# Designing a minibinder for nucleoside 2-deoxyribosyltransferase

A leucine on a helix rich in acidic residues marks this site on bacterial nucleoside 2-deoxyribosyltransferase, offering a nonpolar foothold among charges. The binder is a 72-residue design with two helices. Every structure and binding outcome here is a computer prediction, and none has been measured.

Target: MAVKVFLAGIMQGSRREPSLYNQDYRQKIKQILAEIKSIEIYCPYEKHPRSLSYDQAKLKKVFLDHLRQAAEADVLIAYLPEASMGTALEIWEASRAGRIILTISPLAENWVIKALATHNFVTLEEFADFVLQGKFESLLRVYLNSGEK

Starting binder: QRSRESIRSLRHKLRIALIFLKDALKRIRDLERRERRHGSSESERRELRAAERAARAFRRIARRLARRLRAQ

Here is the predicted structure of the unmutated complex.
């Protein structure tokens, strides 16, 4: 049985122009997770790389679909080097659905992260260490066992 | 003995750690070269410190994984 992972993270952040924060973190996180065969990763950016060109109707539909998918995933992983309103909404939806929420952010005192994250990793390398030590797989085993009751 | 992670899995994890280490070391070199040519902004100094932290972290991870491989 595959565990669904929603790969959330900063896209626009606080940018004033129609532009995106660098998205390379998504490929790095996928590379860190690459040997874990029991998961399926949904990456909004890979599905919608041209989202800046969407008209309002398509943007709204895709945005709301992503909120729904965040709530439907088993695990949300969010990369937050800075605050992101869109990512915060996805975290909220996952939290309301009782999902595992892993944040990667130096903003350990941010109220969204502090209140809603199951665990926060201050850096990407801390997250990588957690995964490469096998602790992510251990977390998934606990999750699957509790779900069987 | 306890259940153990396979040699293949450990080798792959080590490869991942080494890729990230190599990337961090390259970024350190690039930032230091830019500093010598242009001086550095506070943002660039923060980037350098972050790359140095990443290199130290992935070096530690790689050494741990290599020790586990040798213990197999």
């Amino acid at each position: 049985m595959a565990v669904k992972v929603f790969l959330a993270g900063i896209m626009q952040g606080s940018r004033r122009e129609p532009s995106l924060y660098n998205q390379d973190y998504r490929q790095k996180i996928k590379q860190i997770l690459a040997e874990i065969k029991s998961i399926e990763i949904y990456c909004p950016y890979e599905k919608h790389p041209r989202s800046l060109s969407y008209d309002q109707a398509k943007l709204k539909k895709v945005f709301l679909d992503h909120l729904r998918q965040a709530a439907e995933a088993d695990v949300l992983i969010a990369y937050l080097p800075e605050a992101s309103m869109g990512t915060a909404l996805e975290i909220w939806e996952a939290s309301r659905a009782g999902r595992i929420i892993l944040t990667i952010s130096p903003l350990a005192e941010n109220w969204v992260i502090k209140a809603l994250a199951t665990h926060n990793f201050v850096t990407l390398e801390e997250f990588a260490d957690f995964v490469l030590q096998g602790k992510f797989e251990s977390l998934l085993r606990v999750y699957l066992n509790s779900g069987e009751k | 003995q306890r259940s153990r992670e396979s040699i293949r899995s450990l080798r792959h994890k080590l490869r991942i750690a080494l890729i990230f280490l190599k990337d961090a070391l390259k970024r350190i070199r690039d930032l230091e070269r830019r500093e010598r040519r242009h001086g550095s902004s506070e943002s660039e100094r923060r980037e350098l410190r972050a790359a140095e932290r990443a290199a130290r972290a992935f070096r530690r991870i790689a050494r741990r994984l290599a020790r586990r491989l040798r213990a197999q």

That leucine is the target's L132. On binder helix 1, K13 and I16 rest against it, F20 lies on the target's K28, Q31 and I32, and H12 hydrogen-bonds to the target's E35. Binder helix 2 follows the target's acidic stretch from E125 to D129. Each trial edits the incumbent, the best binder so far, and is compared with it.

1. F20L/R53A/F58Y/I61T. Predicted outcome: loss of affinity. The variant cannot be placed reliably on the target. Three edits alter nonpolar contacts: F20 against the target's K28, Q31 and I32, F58 against its E125 and A128, and I61 against its D129 and L132. The share of each edit is unknown.

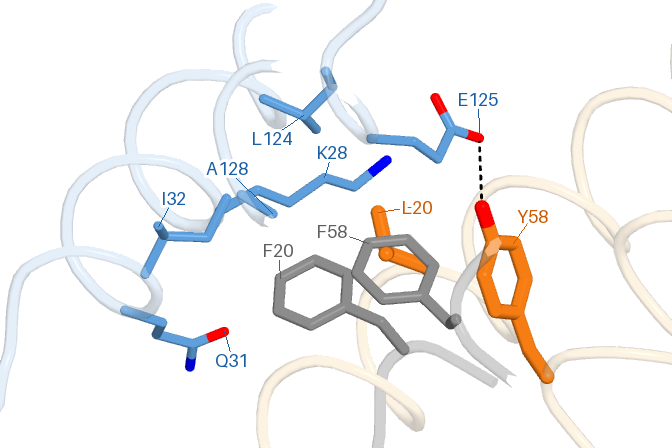
F20L and F58Y near target K28, Q31, I32, E125 and A128, with old side chains gray, new ones orange and target residues blue. Each close-up shows one of several predicted models, with close polar atoms joined by dashes; the text goes by what most predictions agree on, which may be fewer bonds.

2. The binder bearing I19S/A54G is predicted to engage the target less tightly than the incumbent does. I19 only grazes the target's Q31, and A54 its E125, yet the variant's position becomes uncertain. Serine and glycine favor helices less than the residues they replace, which may contribute.

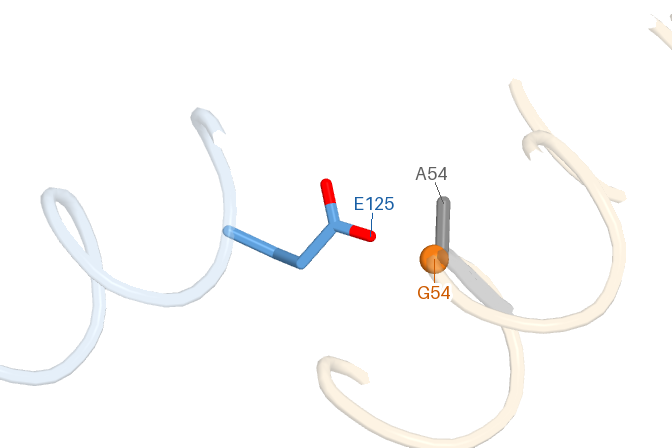
A54G beside target E125, with the variant laid onto the earlier pose.

3. Variant I61V is predicted to be affinity-lowering, with no dependable binding geometry. On helix 2, I61 touches the target's D129 and L132. Valine is a carbon shorter and has no polar group to offer the aspartate, so it may give up contact without compensation.

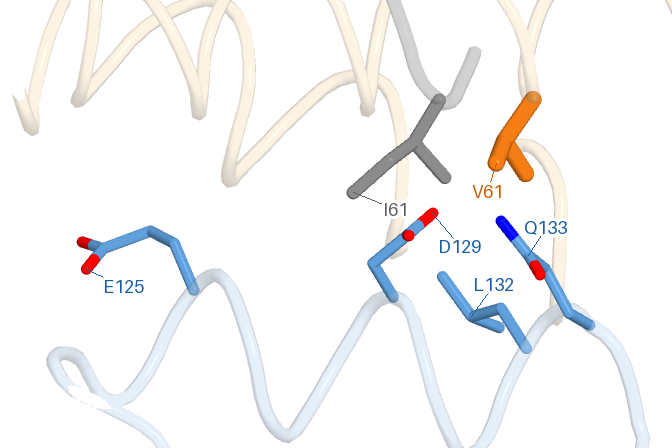
I61V among target E125, D129, L132 and Q133.

4. For R53K/R68I, the prediction is a loss of affinity. These helix 2 arginines only brush the target's E125 and L132, respectively, and the variant finds no clear placement. Such faint contacts do not explain the result.

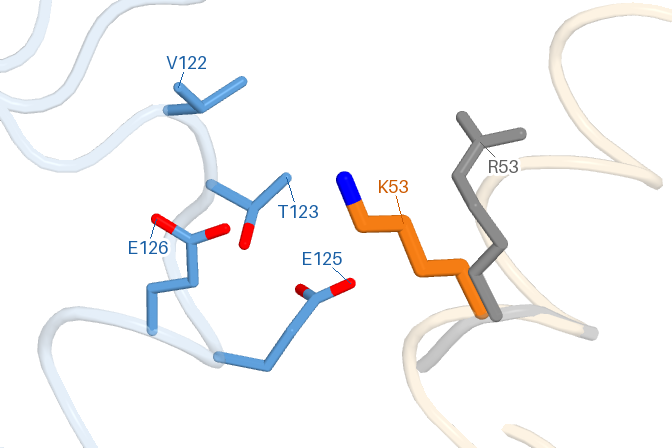
R53K near target V122, T123, E125 and E126, with the variant laid onto the earlier pose.

5. With I19V/F20D/R27K/I61P, the binder is expected to hold the target less tightly, and its placement is unresolved. Two edits are plausible causes. Aspartate puts a charge where F20 covers the target's I32, and proline is likely to distort helix 2.

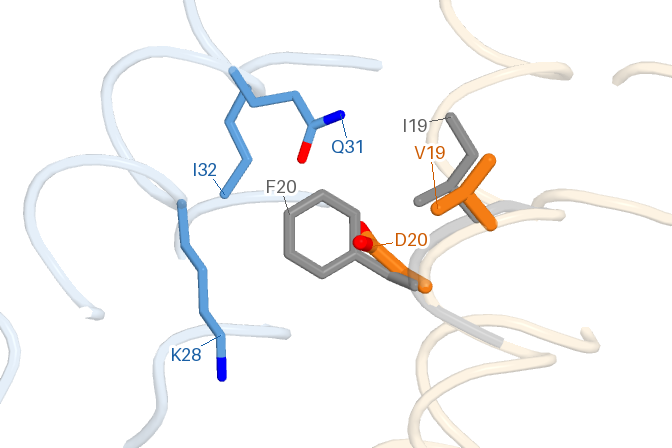
F20D and I19V near target K28, Q31 and I32, with the variant laid onto the earlier pose.

6. Variant R27K/A54L is modelled as affinity-lowering, again without a trustworthy pose. The binder's R27 has no lasting target contact, while A54 sits just beside the target's E125. A bulky, nonpolar leucine may suit that acidic neighbor poorly, though it is not tested alone.

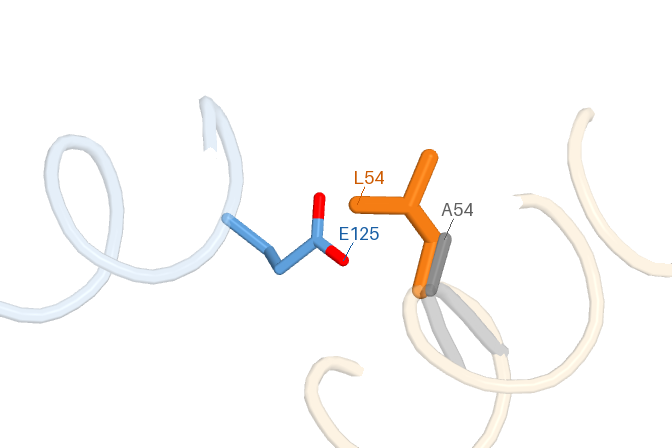
A54L beside target E125, with the variant laid onto the earlier pose.

7. A54S. Predicted outcome: gain of affinity. Where alanine only grazes the target's E125, serine sits against it and forms a hydrogen bond. It adds a donor for the carboxylate with little bulk, something neither glycine nor leucine offers. This becomes the incumbent.

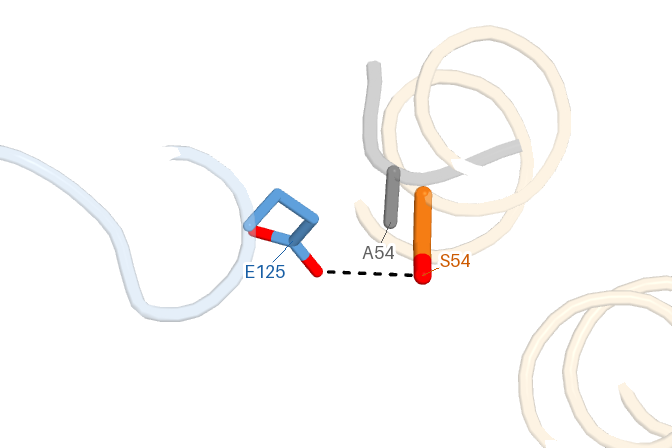
A54S beside target E125.

8. The binder bearing D23M/S43A is predicted to grip less tightly than the incumbent. Neither original residue holds a steady target contact. M23 on helix 1 just reaches the target's K28, and A43 on helix 2 stays clear, so the contacts leave the loss unexplained.

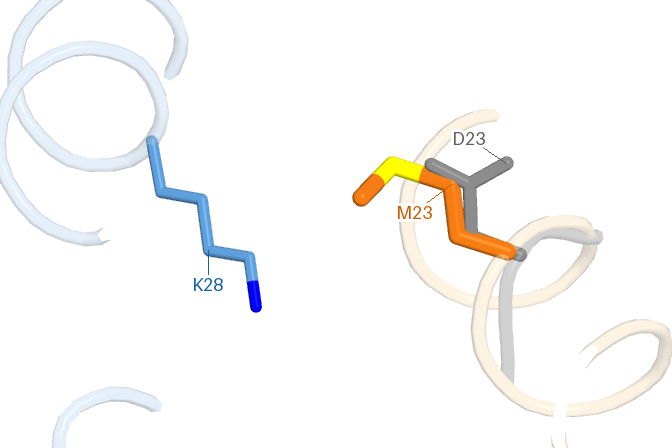
D23M near target K28.

9. Variant H12N/I16L is predicted to be strongly affinity-lowering. On helix 1, H12 leans on the target's E35 and I16 on its L132. With both replaced, the binder has no reliable placement, and this trial cannot separate their effects.

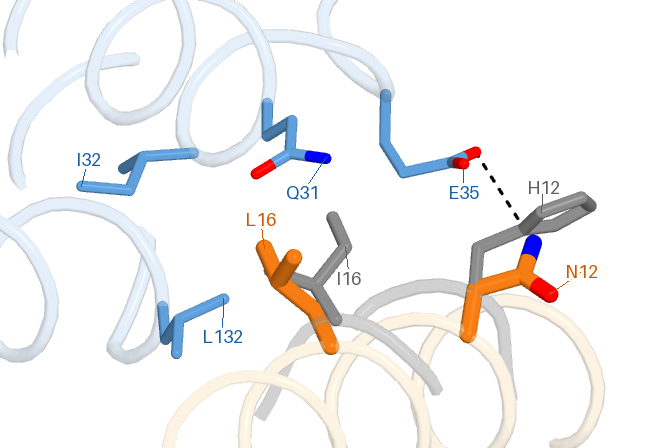
I16L and H12N near target Q31, I32, E35 and L132.

10. For H12Y, the computed outcome is a large loss of affinity. Histidine's contact with the target's E35 gives way to an uncertain pose. The larger tyrosine ring may be hard to accommodate as this incumbent sits on the target.

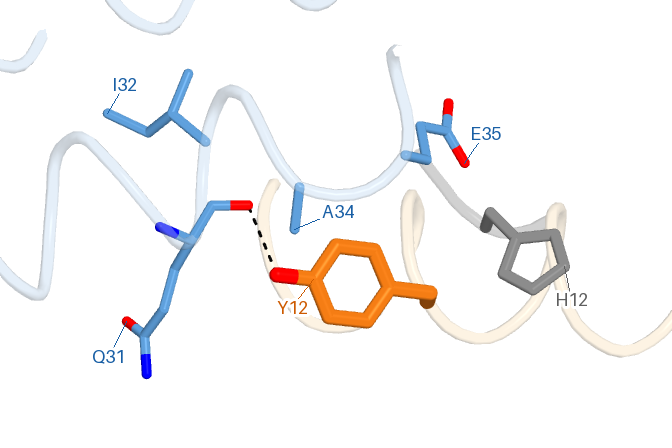
H12Y near target Q31, I32, A34 and E35.

11. With S9N/I16S, the binder is expected to engage far less tightly, and it cannot be positioned with confidence. S9 supplies a hydrogen bond to the target's E35, and I16 covers its L132. A small, polar serine seems a poor partner for that leucine, but either edit could contribute.

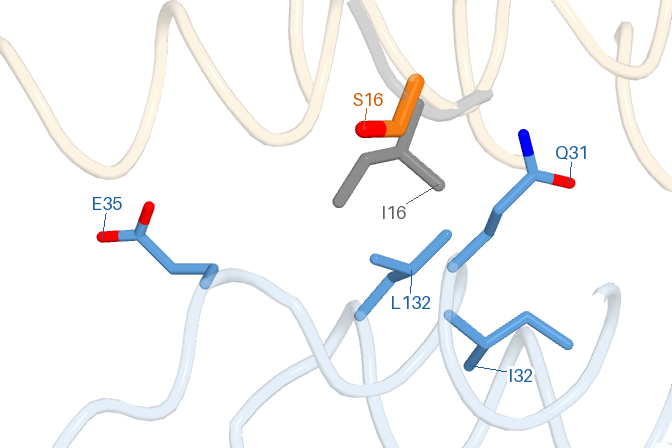
I16S near target Q31, I32, E35 and L132, with the variant laid onto the earlier pose.

12. Variant D23M is modelled as affinity-lowering. D23 has no steady partner on the target, and the methionine version has no settled pose. The contacts give no reason, but this edit lowers predicted affinity here even without S43A.

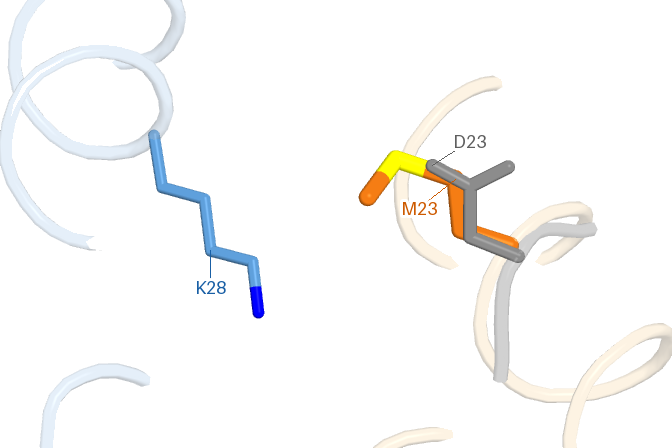
D23M near target K28.

13. I16L/I61T. Predicted outcome: a large gain of affinity. L16 keeps the contact with the target's L132 and also reaches its I32, bridging two nonpolar side chains. T61 still touches L132, and its hydroxyl, which valine lacks, hydrogen-bonds to the target's D129. The binder shifts: R8 meets the target's E35, and H12 touches its A34 and bonds to its Q31 backbone. Meanwhile, F20 leaves the target's K28 and Q31, and S54 loses its hydrogen bond to E125. Both edits appeared earlier in losing combinations and neither is tested alone, so the credit belongs to the pair, which is carried forward.

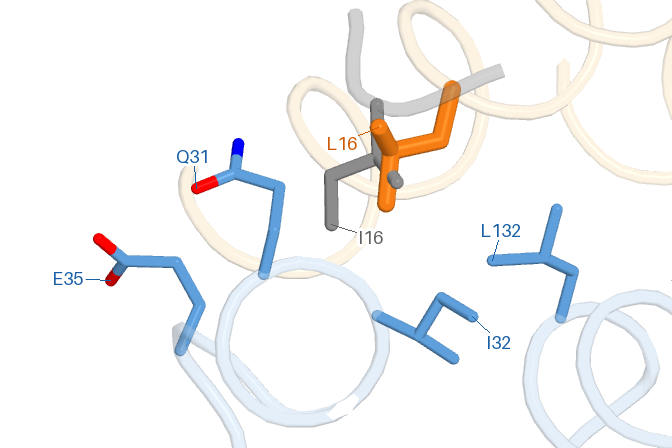
I16L among target Q31, I32, E35 and L132.

14. The binder bearing R8K/A57S/F58Y/R64K is predicted to engage less tightly than the incumbent. F58 spans the target's E125, A128, D129 and L132, whereas Y58 keeps only E125 in a shifted pose. K8 loosens the contact with the target's E35, and S57 and K64 have no steady partners. Despite some new helix 1 contacts, the thinner coverage by helix 2 may explain the loss.

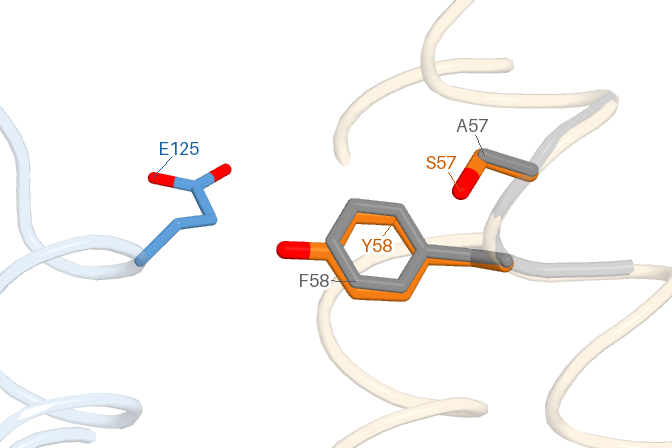
F58Y and A57S near target E125, with the old binder laid onto the new pose.

15. Variant D23M/E42Q/A50S/A62G is predicted to be affinity-enhancing. None of the original residues has a steady target contact, and Q42 and G62 gain none. S50, however, touches the target's V122 and hydrogen-bonds to its T123 and E126, while M23 lies along its K28 and E125. The pose shifts, bringing binder F20, R27 and E47 onto target L124, T123 and V122, respectively, and releasing R8 from E35. Methionine's flexible chain can follow the carbon stems of charged residues, but its earlier losses suggest it needs this new setting. All four edits enter the incumbent.

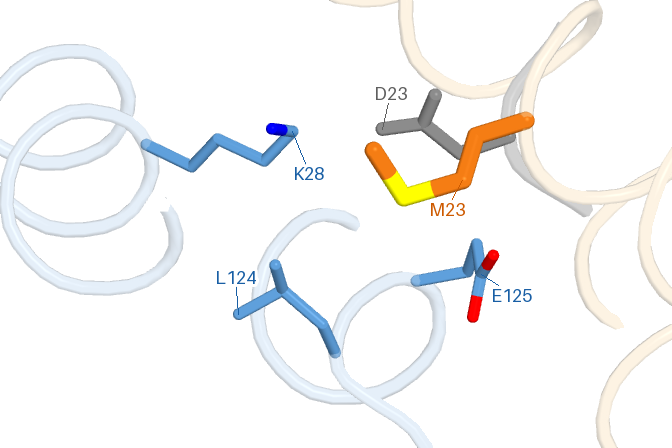
D23M near target K28, L124 and E125, with the old binder laid onto the new pose.

16. For A57S/F58L, the prediction is a gain of affinity. A57 only brushes the target's D129, whereas S57 hydrogen-bonds to both D129 and Q133. L58 keeps just D129 among phenylalanine's four target partners, and binder R27 gains contact with the target's E125. The smaller leucine may let the serine approach, since S57 found no partner alongside tyrosine in trial 14. Both edits are kept.

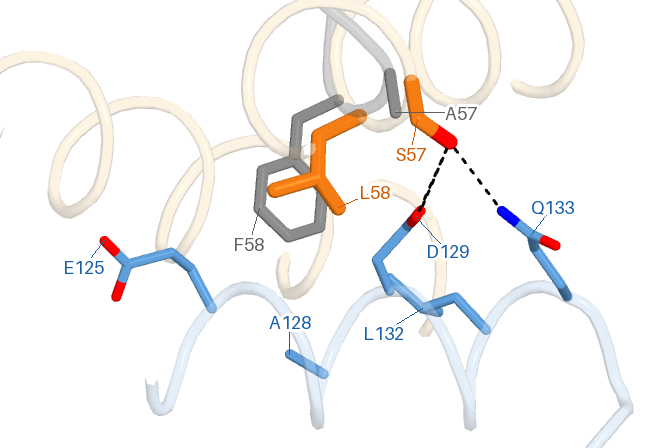
F58L and A57S near target E125, A128, D129, L132 and Q133.

17. The binder bearing H12Y is expected to engage about as tightly as the incumbent does. Tyrosine keeps the contact with the target's E35, adds its A34 and bonds to its Q31 backbone. Binder S9 gains a hydrogen bond to E35, while S43 loses one to the target's P106 backbone. The edit that was so costly in trial 10 is tolerated, perhaps because the pose has moved, but it is not kept.

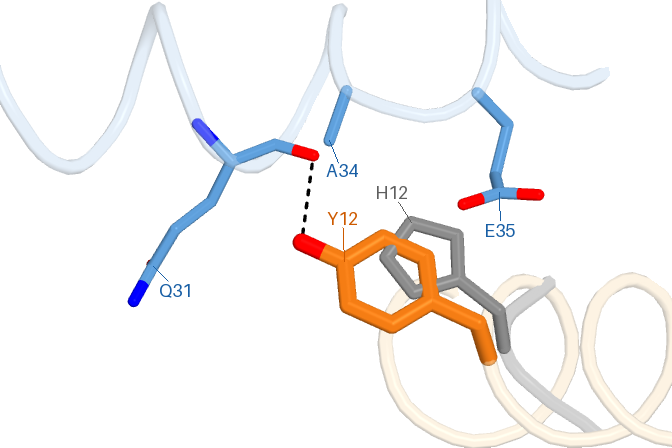
H12Y near target Q31, A34 and E35.

18. Variant R15G/L65F is predicted to be roughly affinity-preserving. G15 gives up a faint touch on the target's Q31, while F65 reaches its L132, which L65 does not. The added contact may be offset by glycine weakening helix 1, or both effects may be small. The incumbent stays.

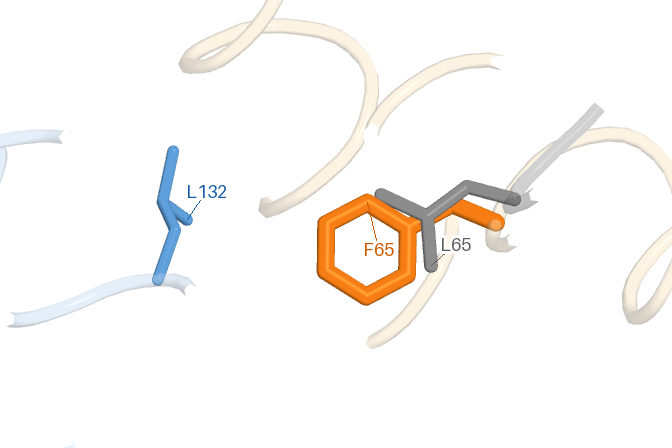
L65F near target L132.

The best design is the one from trial 16, predicted to bind far better than the start and with a confidently modelled interface. It carries I16L/D23M/E42Q/A50S/A54S/A57S/F58L/I61T/A62G.

Final binder: QRSRESIRSLRHKLRLALIFLKMALKRIRDLERRERRHGSSQSERRELRSAERSARSLRRTGRRLARRLRAQ

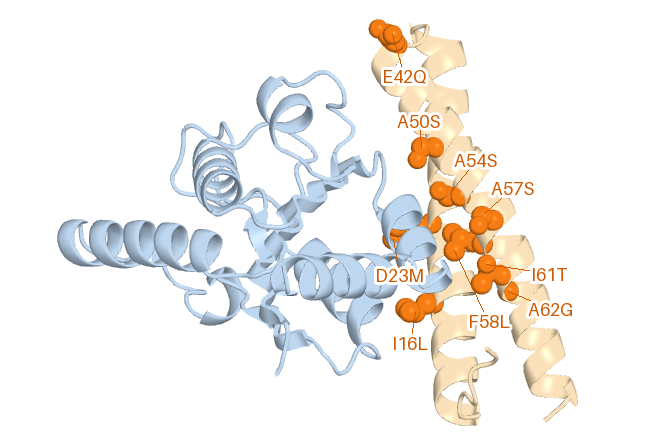
The final complex, with the target pale blue, the binder pale orange and side chains that differ from the start as orange spheres.

The predictions favor nonpolar side chains along binder helix 1: leucine at 16 across the target's I32 and L132, phenylalanine at 20 over its I32, L124 and A128, and, in the final pose, methionine at 23 along its K28 and E125. Histidine at 12 covers the target's E35, with tyrosine tolerated only in the later design.

Against the acidic stretch, they favor small hydroxyl side chains on helix 2. Serine at 50 bonds to the target's T123 and E126, and serine at 57, paired with leucine at 58, bonds to its D129 and Q133. Serine at 54 and threonine at 61 arrive with hydrogen bonds too, though neither bond persists in the final interface. Binder arginines 27 and 46 add salt bridges to the target's E125 and E109.

The predictions disfavor valine at 61. With less certainty, since these edits came in groups, they also argue against polar residues at 16 or 20, glycine or leucine at 54, tyrosine at 58 and proline within helix 2.